A helical minibinder against a bacterial anti-sigma factor antagonist

An arginine projects from a helix of the target, an anti-sigma factor antagonist from Bacteroidota, placing a positive charge beside a patch of leucine, isoleucine and phenylalanine. The starting design, an 83-residue minibinder, lays two helices across this site. All structures and binding changes described here are computed predictions, not measurements.

Target: MKITIDRTDEGFLVVLNGRVDTTNYNAFENSIAHLYNEKGAAIYLDCSGLDYISSSGLRIFLTLQKKVKVQGGMLKIFAMQPQIKEIFDISGFSSIFSIYPDYETAKHAG

Starting binder: DNERRELFEEEIKMLEMFLEEAEEEKREVQERMEEEADDDDDDDGEEREEAREEIKEIDEFLEILQARLEILKERKEREEEKQ

The two are predicted to dock like this:
């Protein structure tokens, strides 16, 4: 799994590539944990390269959203692959997260 | 109908698998925390507090999944009553 994080005019662009599973979820969380302290940050999470997510990965998405909201920010997810979206739908998490088809839509949503 | 009931059954199985995975993750964190308690020198410090926080987050996640599971089970029962 590879993660890149870039500061942009809109906030932070986080790009996920590969898998989040029980073997690497701690490394995933460690890579993004500095975002928990960014006050008022808009976090844009590019999931176009995310091929698999375990329950531990899903939990970290929830933790990220909660901690970012506590700091007055927001999390916007975009470009989710259909099989990942199905996992979110089944888990009831689609209503918890702001999910968009692409980055441009996410930026202008509000 | 049978297609909707079968879909609910598959969704329930997925949630049950996620719950089991989260319970296993929780057990692993609890074992780590017990290991630090056995090293009961001074303060367990940040590591023990981080484990407690992780357990709390796992418990909250479990609550969300369990609530969703109950909803899907209720929907499946309603589909069975229509049949």
């Amino acid at each position: 799994m590879k993660i890149t994080i870039d500061r942009t005019d809109e906030g932070f662009l986080v790009v996920l590539n590969g898998r989040v599973d029980t073997t690497n979820y701690n490394a995933f969380e460690n890579s993004i944990a500095h975002l928990y302290n960014e006050k008022g940050a808009a976090i844009y999470l590019d999931c176009s390269g995310l091929d698999y997510i375990s329950s531990s990965g899903l939990r970290i998405f929830l933790t990220l959203q909660k901690k970012v909201k506590v700091q007055g920010g927001m999390l916007k997810i975009f470009a989710m692959q259909p099989q990942i979206k199905e996992i979110f739908d089944i888990s009831g998490f689609s209503s918890i997260f702001s999910i968009y088809p692409d980055y441009e839509t996410a930026k202008h949503a509000g | 109908d049978n297609e909707r009931r079968e879909l609910f059954e598959e969704e329930i199985k997925m949630l049950e698998m996620f719950l089991e995975e989260a319970e296993e993750e929780k057990r692993e964190v609890q074992e780590r925390m017990e290991e630090e308690a056995d090293d009961d020198d001074d303060d367990d410090g940040e590591e023990r507090e981080e484990a407690r926080e992780e357990i709390k987050e796992i418990d909250e996640f479990l609550e969300i999944l369990q609530a969703r599971l109950e909803i899907l089970k209720e929907r499946k029962e309603r589909e069975e009553e229509k049949q």

That arginine, the target's R59, forms salt bridges with the binder's E25, E54 and E57. On binder helix 1, F18 rests against the target's S54, S55, L58 and I87, while on helix 2, F61, I64 and L65 gather around the target's F93. Each trial makes swaps in the best binder so far, the incumbent, and is compared with it.

Trial 1. F18N/E21L/E57Y scores far below the incumbent. No reliable pose emerges, so only the old contacts can guide an explanation. The swaps remove the ring lying on the target's L58 and I87, the carboxylate hydrogen-bonded to its S55, and the charge paired with its R59 and K67.

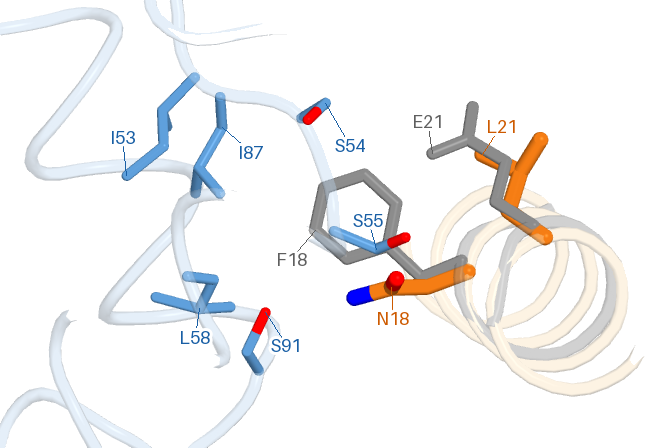
F18N and E21L overlaid on the incumbent's pose near target S55, L58 and I87, with old side chains gray, new ones orange and target residues blue. Only one of the repeated predictions is pictured each time, with dashes for its possible hydrogen bonds; the text follows the consensus of the predictions, so the two can differ.

Trial 2. E11W/M14V/F61L is predicted to diminish binding. The binder's W11 keeps contact with target I90 and adds a hydrogen bond to target E86, but the shorter V14 no longer reaches I90. Leucine at binder position 61 retains the target's S55, R59 and F93 while giving up L58. Any of these swaps could be responsible.

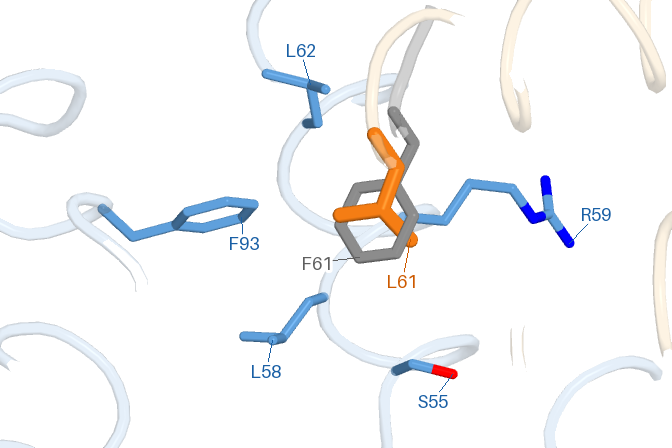
F61L among target S55, L58, R59, L62 and F93.

Trial 3. E11W/E54R/I64V also scores below the incumbent. Reversing the charge at binder position 54 trades a salt bridge with target R59 for one with target E29, and leaves two arginines close together. The binder's V64 still meets target F93 but falls short of L62, and its W11 finds no partner beyond target I90.

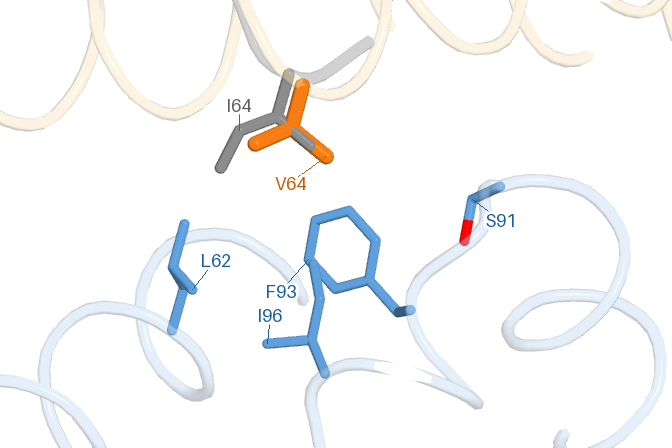
I64V beside target L62, F93 and I96.

Trial 4. With F18N/F61H/L65F, predicted binding diminishes sharply. The complex cannot be modelled with confidence. Both binder phenylalanines that covered target L58 have become polar residues, which are costly to bury, and a new ring at position 65, formerly a leucine against target F93, evidently does not compensate.

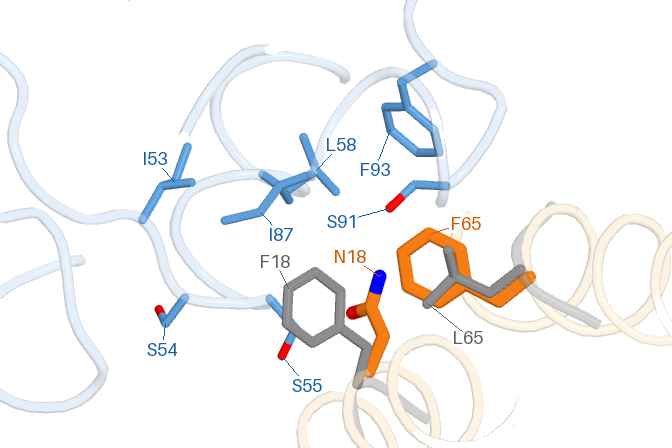
F18N and L65F superimposed on the incumbent's pose, with target L58, I87, S91 and F93.

Trial 5. F18V/E25L scores below the incumbent. The binder's V18 makes a backbone hydrogen bond to target S55 but lacks the ring's packing on S54, L58 and I87. Its L25 lies against the target's Y25 and S56, yet cannot form a salt bridge with R59. Lost packing and lost charge pairing are both plausible causes.

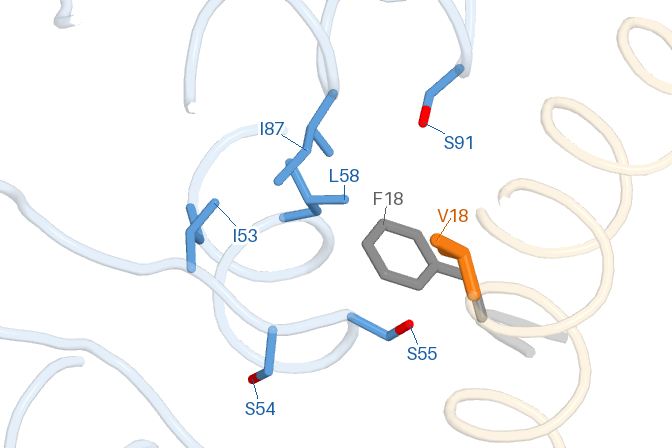
F18V facing target S54, S55, L58 and I87.

Trial 6. E21R/E54F/I64F is predicted to diminish binding greatly. The new rings do find surface: binder F54 on the target's Y25 and R59, and binder F64 on its G92, F93 and I96. However, the salt bridge from position 54 is gone, and the binder's R21 only grazes target S55, where glutamate made hydrogen bonds. Added nonpolar contact seems a poor exchange for these polar pairings.

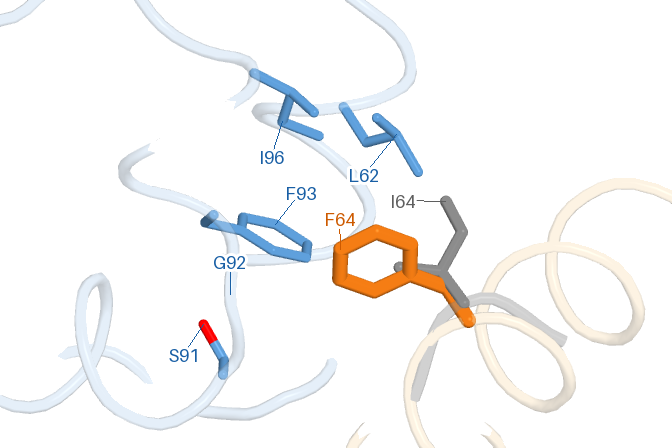
I64F near target L62, G92, F93 and I96.

Trial 7. E54R/F61L scores above the incumbent and replaces it. The binder's R54 bridges to target E29 and lies along target R59 despite their like charges. Its L61 keeps the target's S55, R59 and F93, and the binder's E25 and E57 now pack against R59 as well as pairing with it, suggesting a closer fit around that arginine. Neither swap is tested alone, but their separate appearances in trials 2 and 3 suggest that those losses came from the accompanying swaps, or that these two work only as a pair.

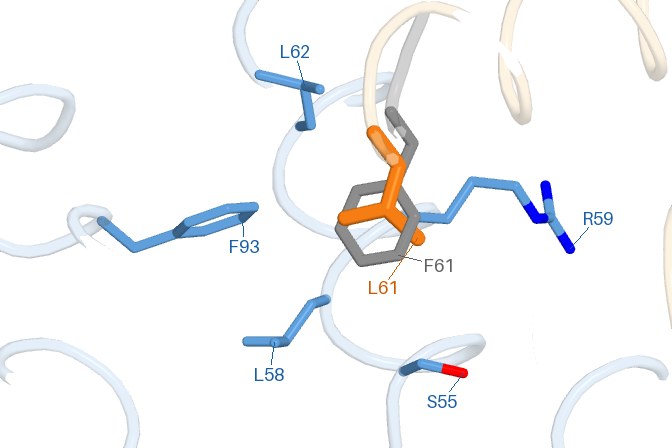
F61L with target S55, L58, R59 and F93.

Trial 8. E21K/E57A/I58A falls far below the new incumbent. The binder's K21 loses the hydrogen bonds to target S55. Its A57 still touches target R59 but cannot pair with R59 or K67, and its A58 hardly reaches R59. Removing acids while adding a lysine probably suits this positively charged part of the target badly.

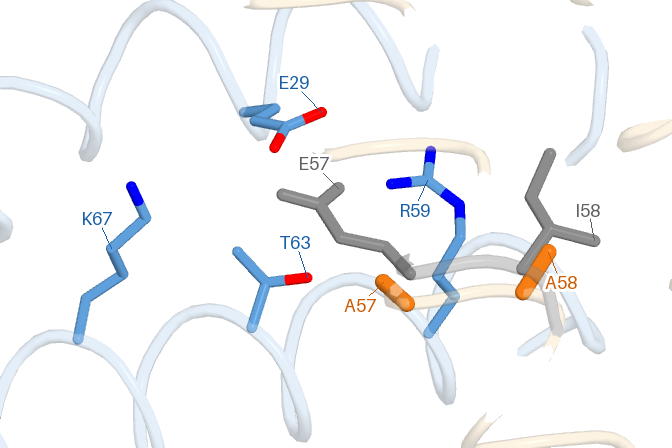
E57A and I58A opposite target E29, R59, T63 and K67.

Trial 9. For F18V/E57Q/R68Y, the prediction is much diminished binding. No dependable pose is found. Besides shrinking binder position 18 and neutralizing a partner of target R59, the swaps remove the binder's R68, which donated a hydrogen bond to the backbone of target I90 and lay over S91 and G92.

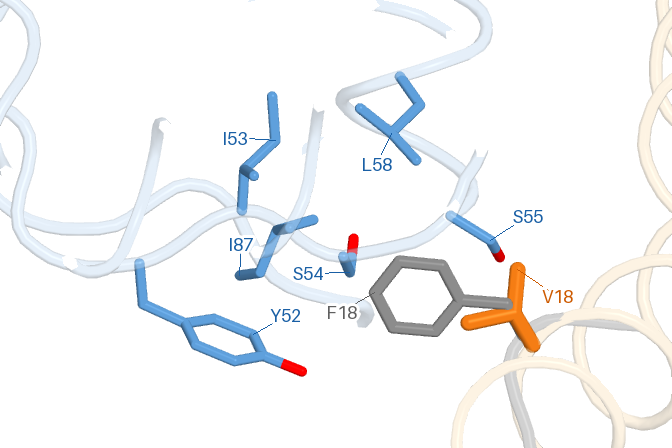
F18V placed on the incumbent's pose, near target S54, S55, L58 and I87.

Trial 10. E11W/V29F scores below the incumbent. Tryptophan touches target I90, as glutamate already did, and the binder's F29 merely brushes target R59. Elsewhere, binder I64 leaves target L62 and binder E57 loses target K67. Every variant carrying W11 has lost ground, although always with other swaps, so its extra bulk appears to offer little.

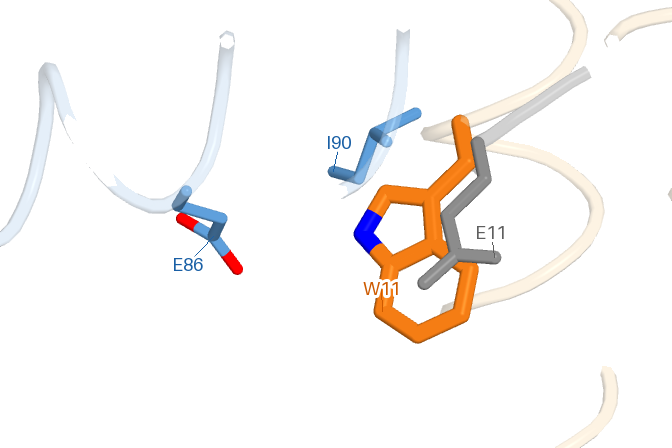
E11W next to target E86 and I90.

Trial 11. L15A/E25D/M33L is predicted to diminish binding severely. The binder's A15 scarcely reaches target I90, whereas leucine packed on both I90 and S91. Its D25 keeps the negative charge but, one methylene shorter, loses the salt bridge to target R59 and most contact with target Y25. Binder position 33 stays off the interface, so the two shortened side chains are the likelier causes.

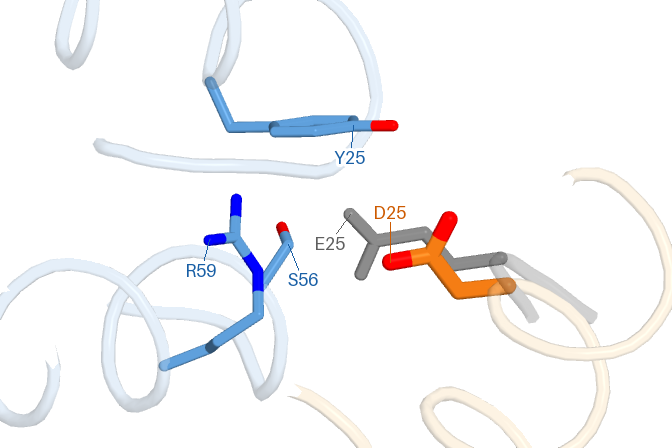
E25D facing target Y25, S56 and R59.

Trial 12. L15R/E25Y/I58R scores far below the incumbent. The pose is too uncertain to interpret. By inference, one new arginine puts a charge where leucine covered target I90, and the other puts a like charge beside target R59, just as that residue loses its acidic partner at binder position 25.

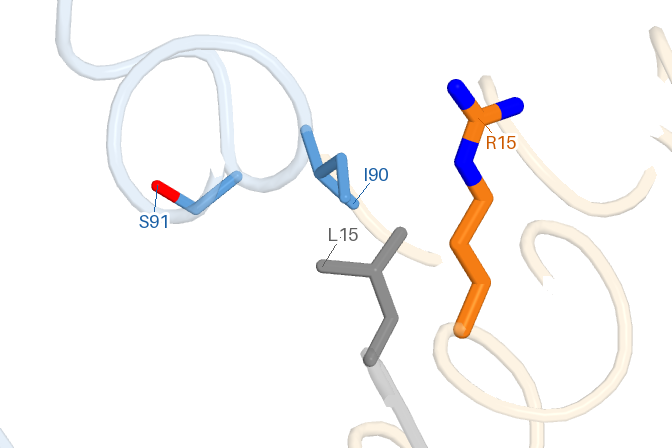
L15R overlaid on the incumbent's pose, beside target I90 and S91.

Trial 13. E11V/E53D brings a large predicted drop in binding. The binder's V11 packs on the target's I87, I90 and S91, and its L7 and F8 also reach I90. Meanwhile, binder M14 and L15 lose I90 and binder F18 loses I87, so helix 1 may have shifted, gaining contacts at its end at the expense of its middle. The swap at position 53 forfeits only a faint contact with target K67.

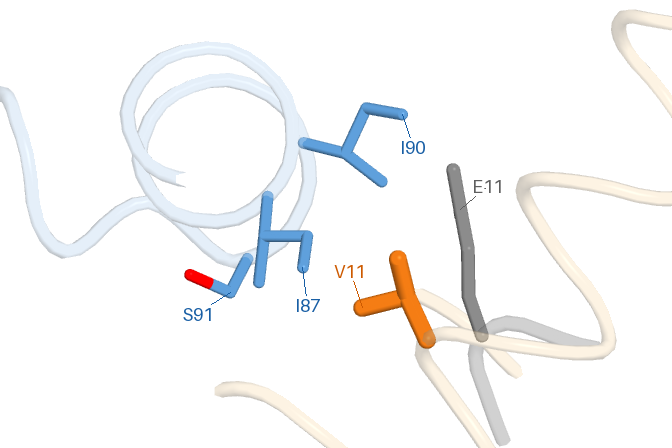
E11V against target I87, I90 and S91.

Trial 14. L15A/F18L/I64V scores well below the incumbent, a large loss. Each swap shrinks a nonpolar side chain. The binder's A15 all but leaves target I90, its L18 keeps target S55 and L58 but loses S54 and I87, and its V64 loses target L62. Hydrophobic character alone seems insufficient without the reach to fill the site.

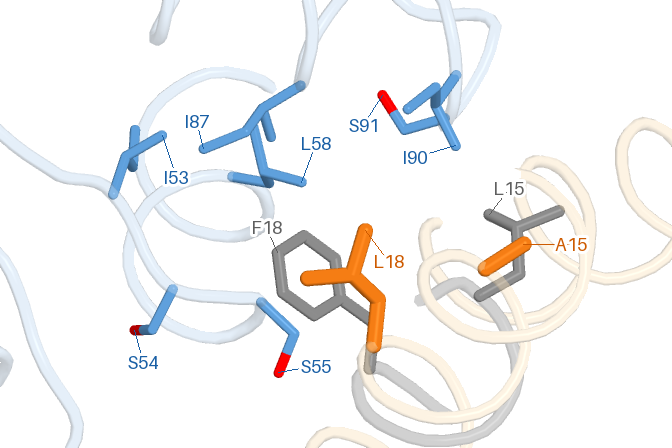
F18L and L15A near target S55, L58, I87, I90 and S91.

Trial 15. L15Q/F18Y/E28M is predicted to diminish binding heavily. The binder's Y18 preserves the phenylalanine's packing and adds a hydrogen bond to the backbone of target I53, while its M28 gives up only a glancing contact with target Y25. The binder's Q15, however, has little hold on target I90 and S91, making the loss of leucine the leading suspect.

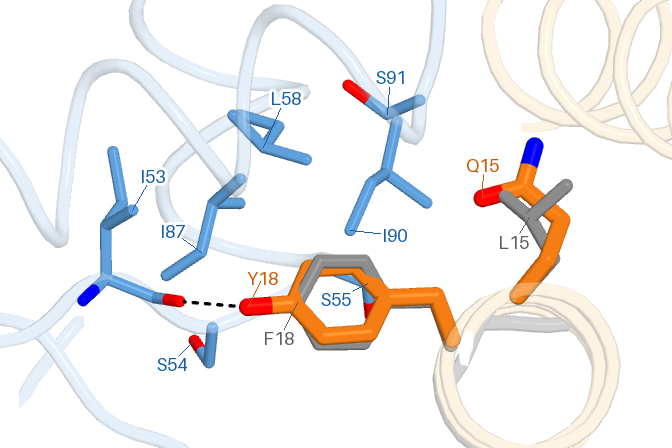
F18Y and L15Q with target I53, L58, I87, I90 and S91.

Trial 16. L15M/E21Y/L61Y lands far below the incumbent. It yields no trustworthy pose. Tyrosines replace both the glutamate hydrogen-bonded to target S55 and the leucine between the target's S55, R59 and F93, so crowding around S55 is conceivable. The effect of the milder methionine swap cannot be separated from theirs.

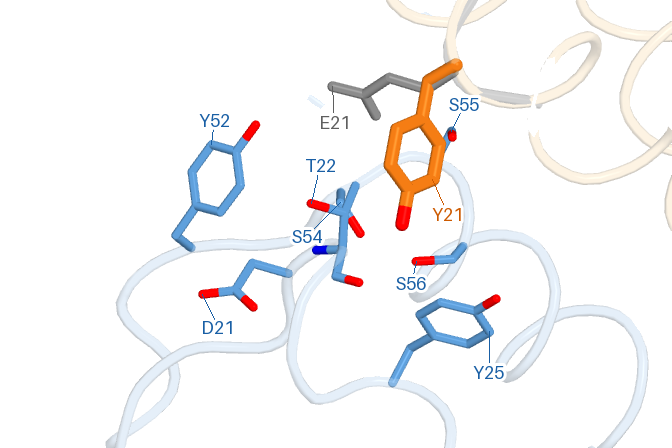
E21Y set on the incumbent's pose, near target T22, Y25, S55 and S56.

Trial 17. E10R/E11Q/F18Y is predicted to boost binding and becomes the incumbent. The binder's R10 makes no lasting contact, and its Q11 touches target I90 as glutamate did. Its Y18 again keeps the ring's packing and bonds to the backbone of target I53, this time with binder L15 intact. That bond is the most visible gain, though removing negative charge near the target's E86 and D89 may also help.

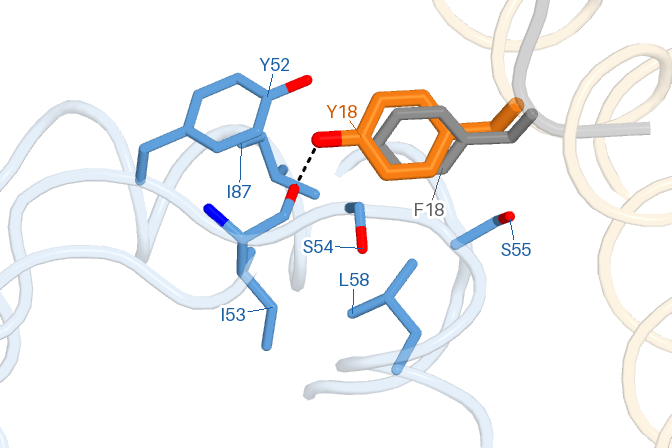
F18Y among target I53, S54, S55, L58 and I87.

The best design therefore carries E10R/E11Q/F18Y/E54R/F61L and scores far above the starting binder, with a confidently modelled interface.

Final binder: DNERRELFERQIKMLEMYLEEAEEEKREVQERMEEEADDDDDDDGEEREEARERIKEIDELLEILQARLEILKERKEREEEKQ

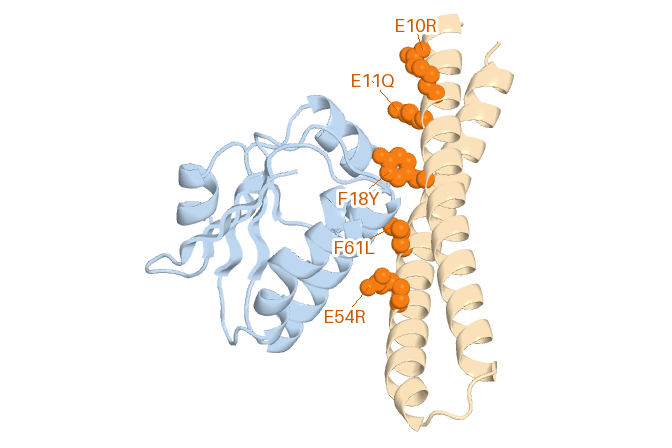
The whole final complex, with the target pale blue, the binder pale orange and side chains that differ from the start as orange spheres.

Because swaps were always made in groups, the preferences at single positions remain inferences. On binder helix 1, the predictions favor an aromatic ring at 18 over the target's L58 and I87, with tyrosine also able to reach the backbone of I53. They favor leucine at 15 against the target's I90 and S91, glutamate at 21 for hydrogen bonds to its S55, and glutamate at 25, long enough to pair with its R59. Every variant that alters position 15 or 21 scores far lower.

On helix 2, they favor E57 and I58 around target R59, and R54 toward target E29 in combination with L61. The binder's L61 and I64 cover target F93, and its R68 holds the backbone of target I90. The changes to avoid are small or non-aromatic residues at 18, shortened nonpolar side chains at 15 and 64, bulk added at 11, and loss of the acids at 25 and 57 that flank the target's arginine.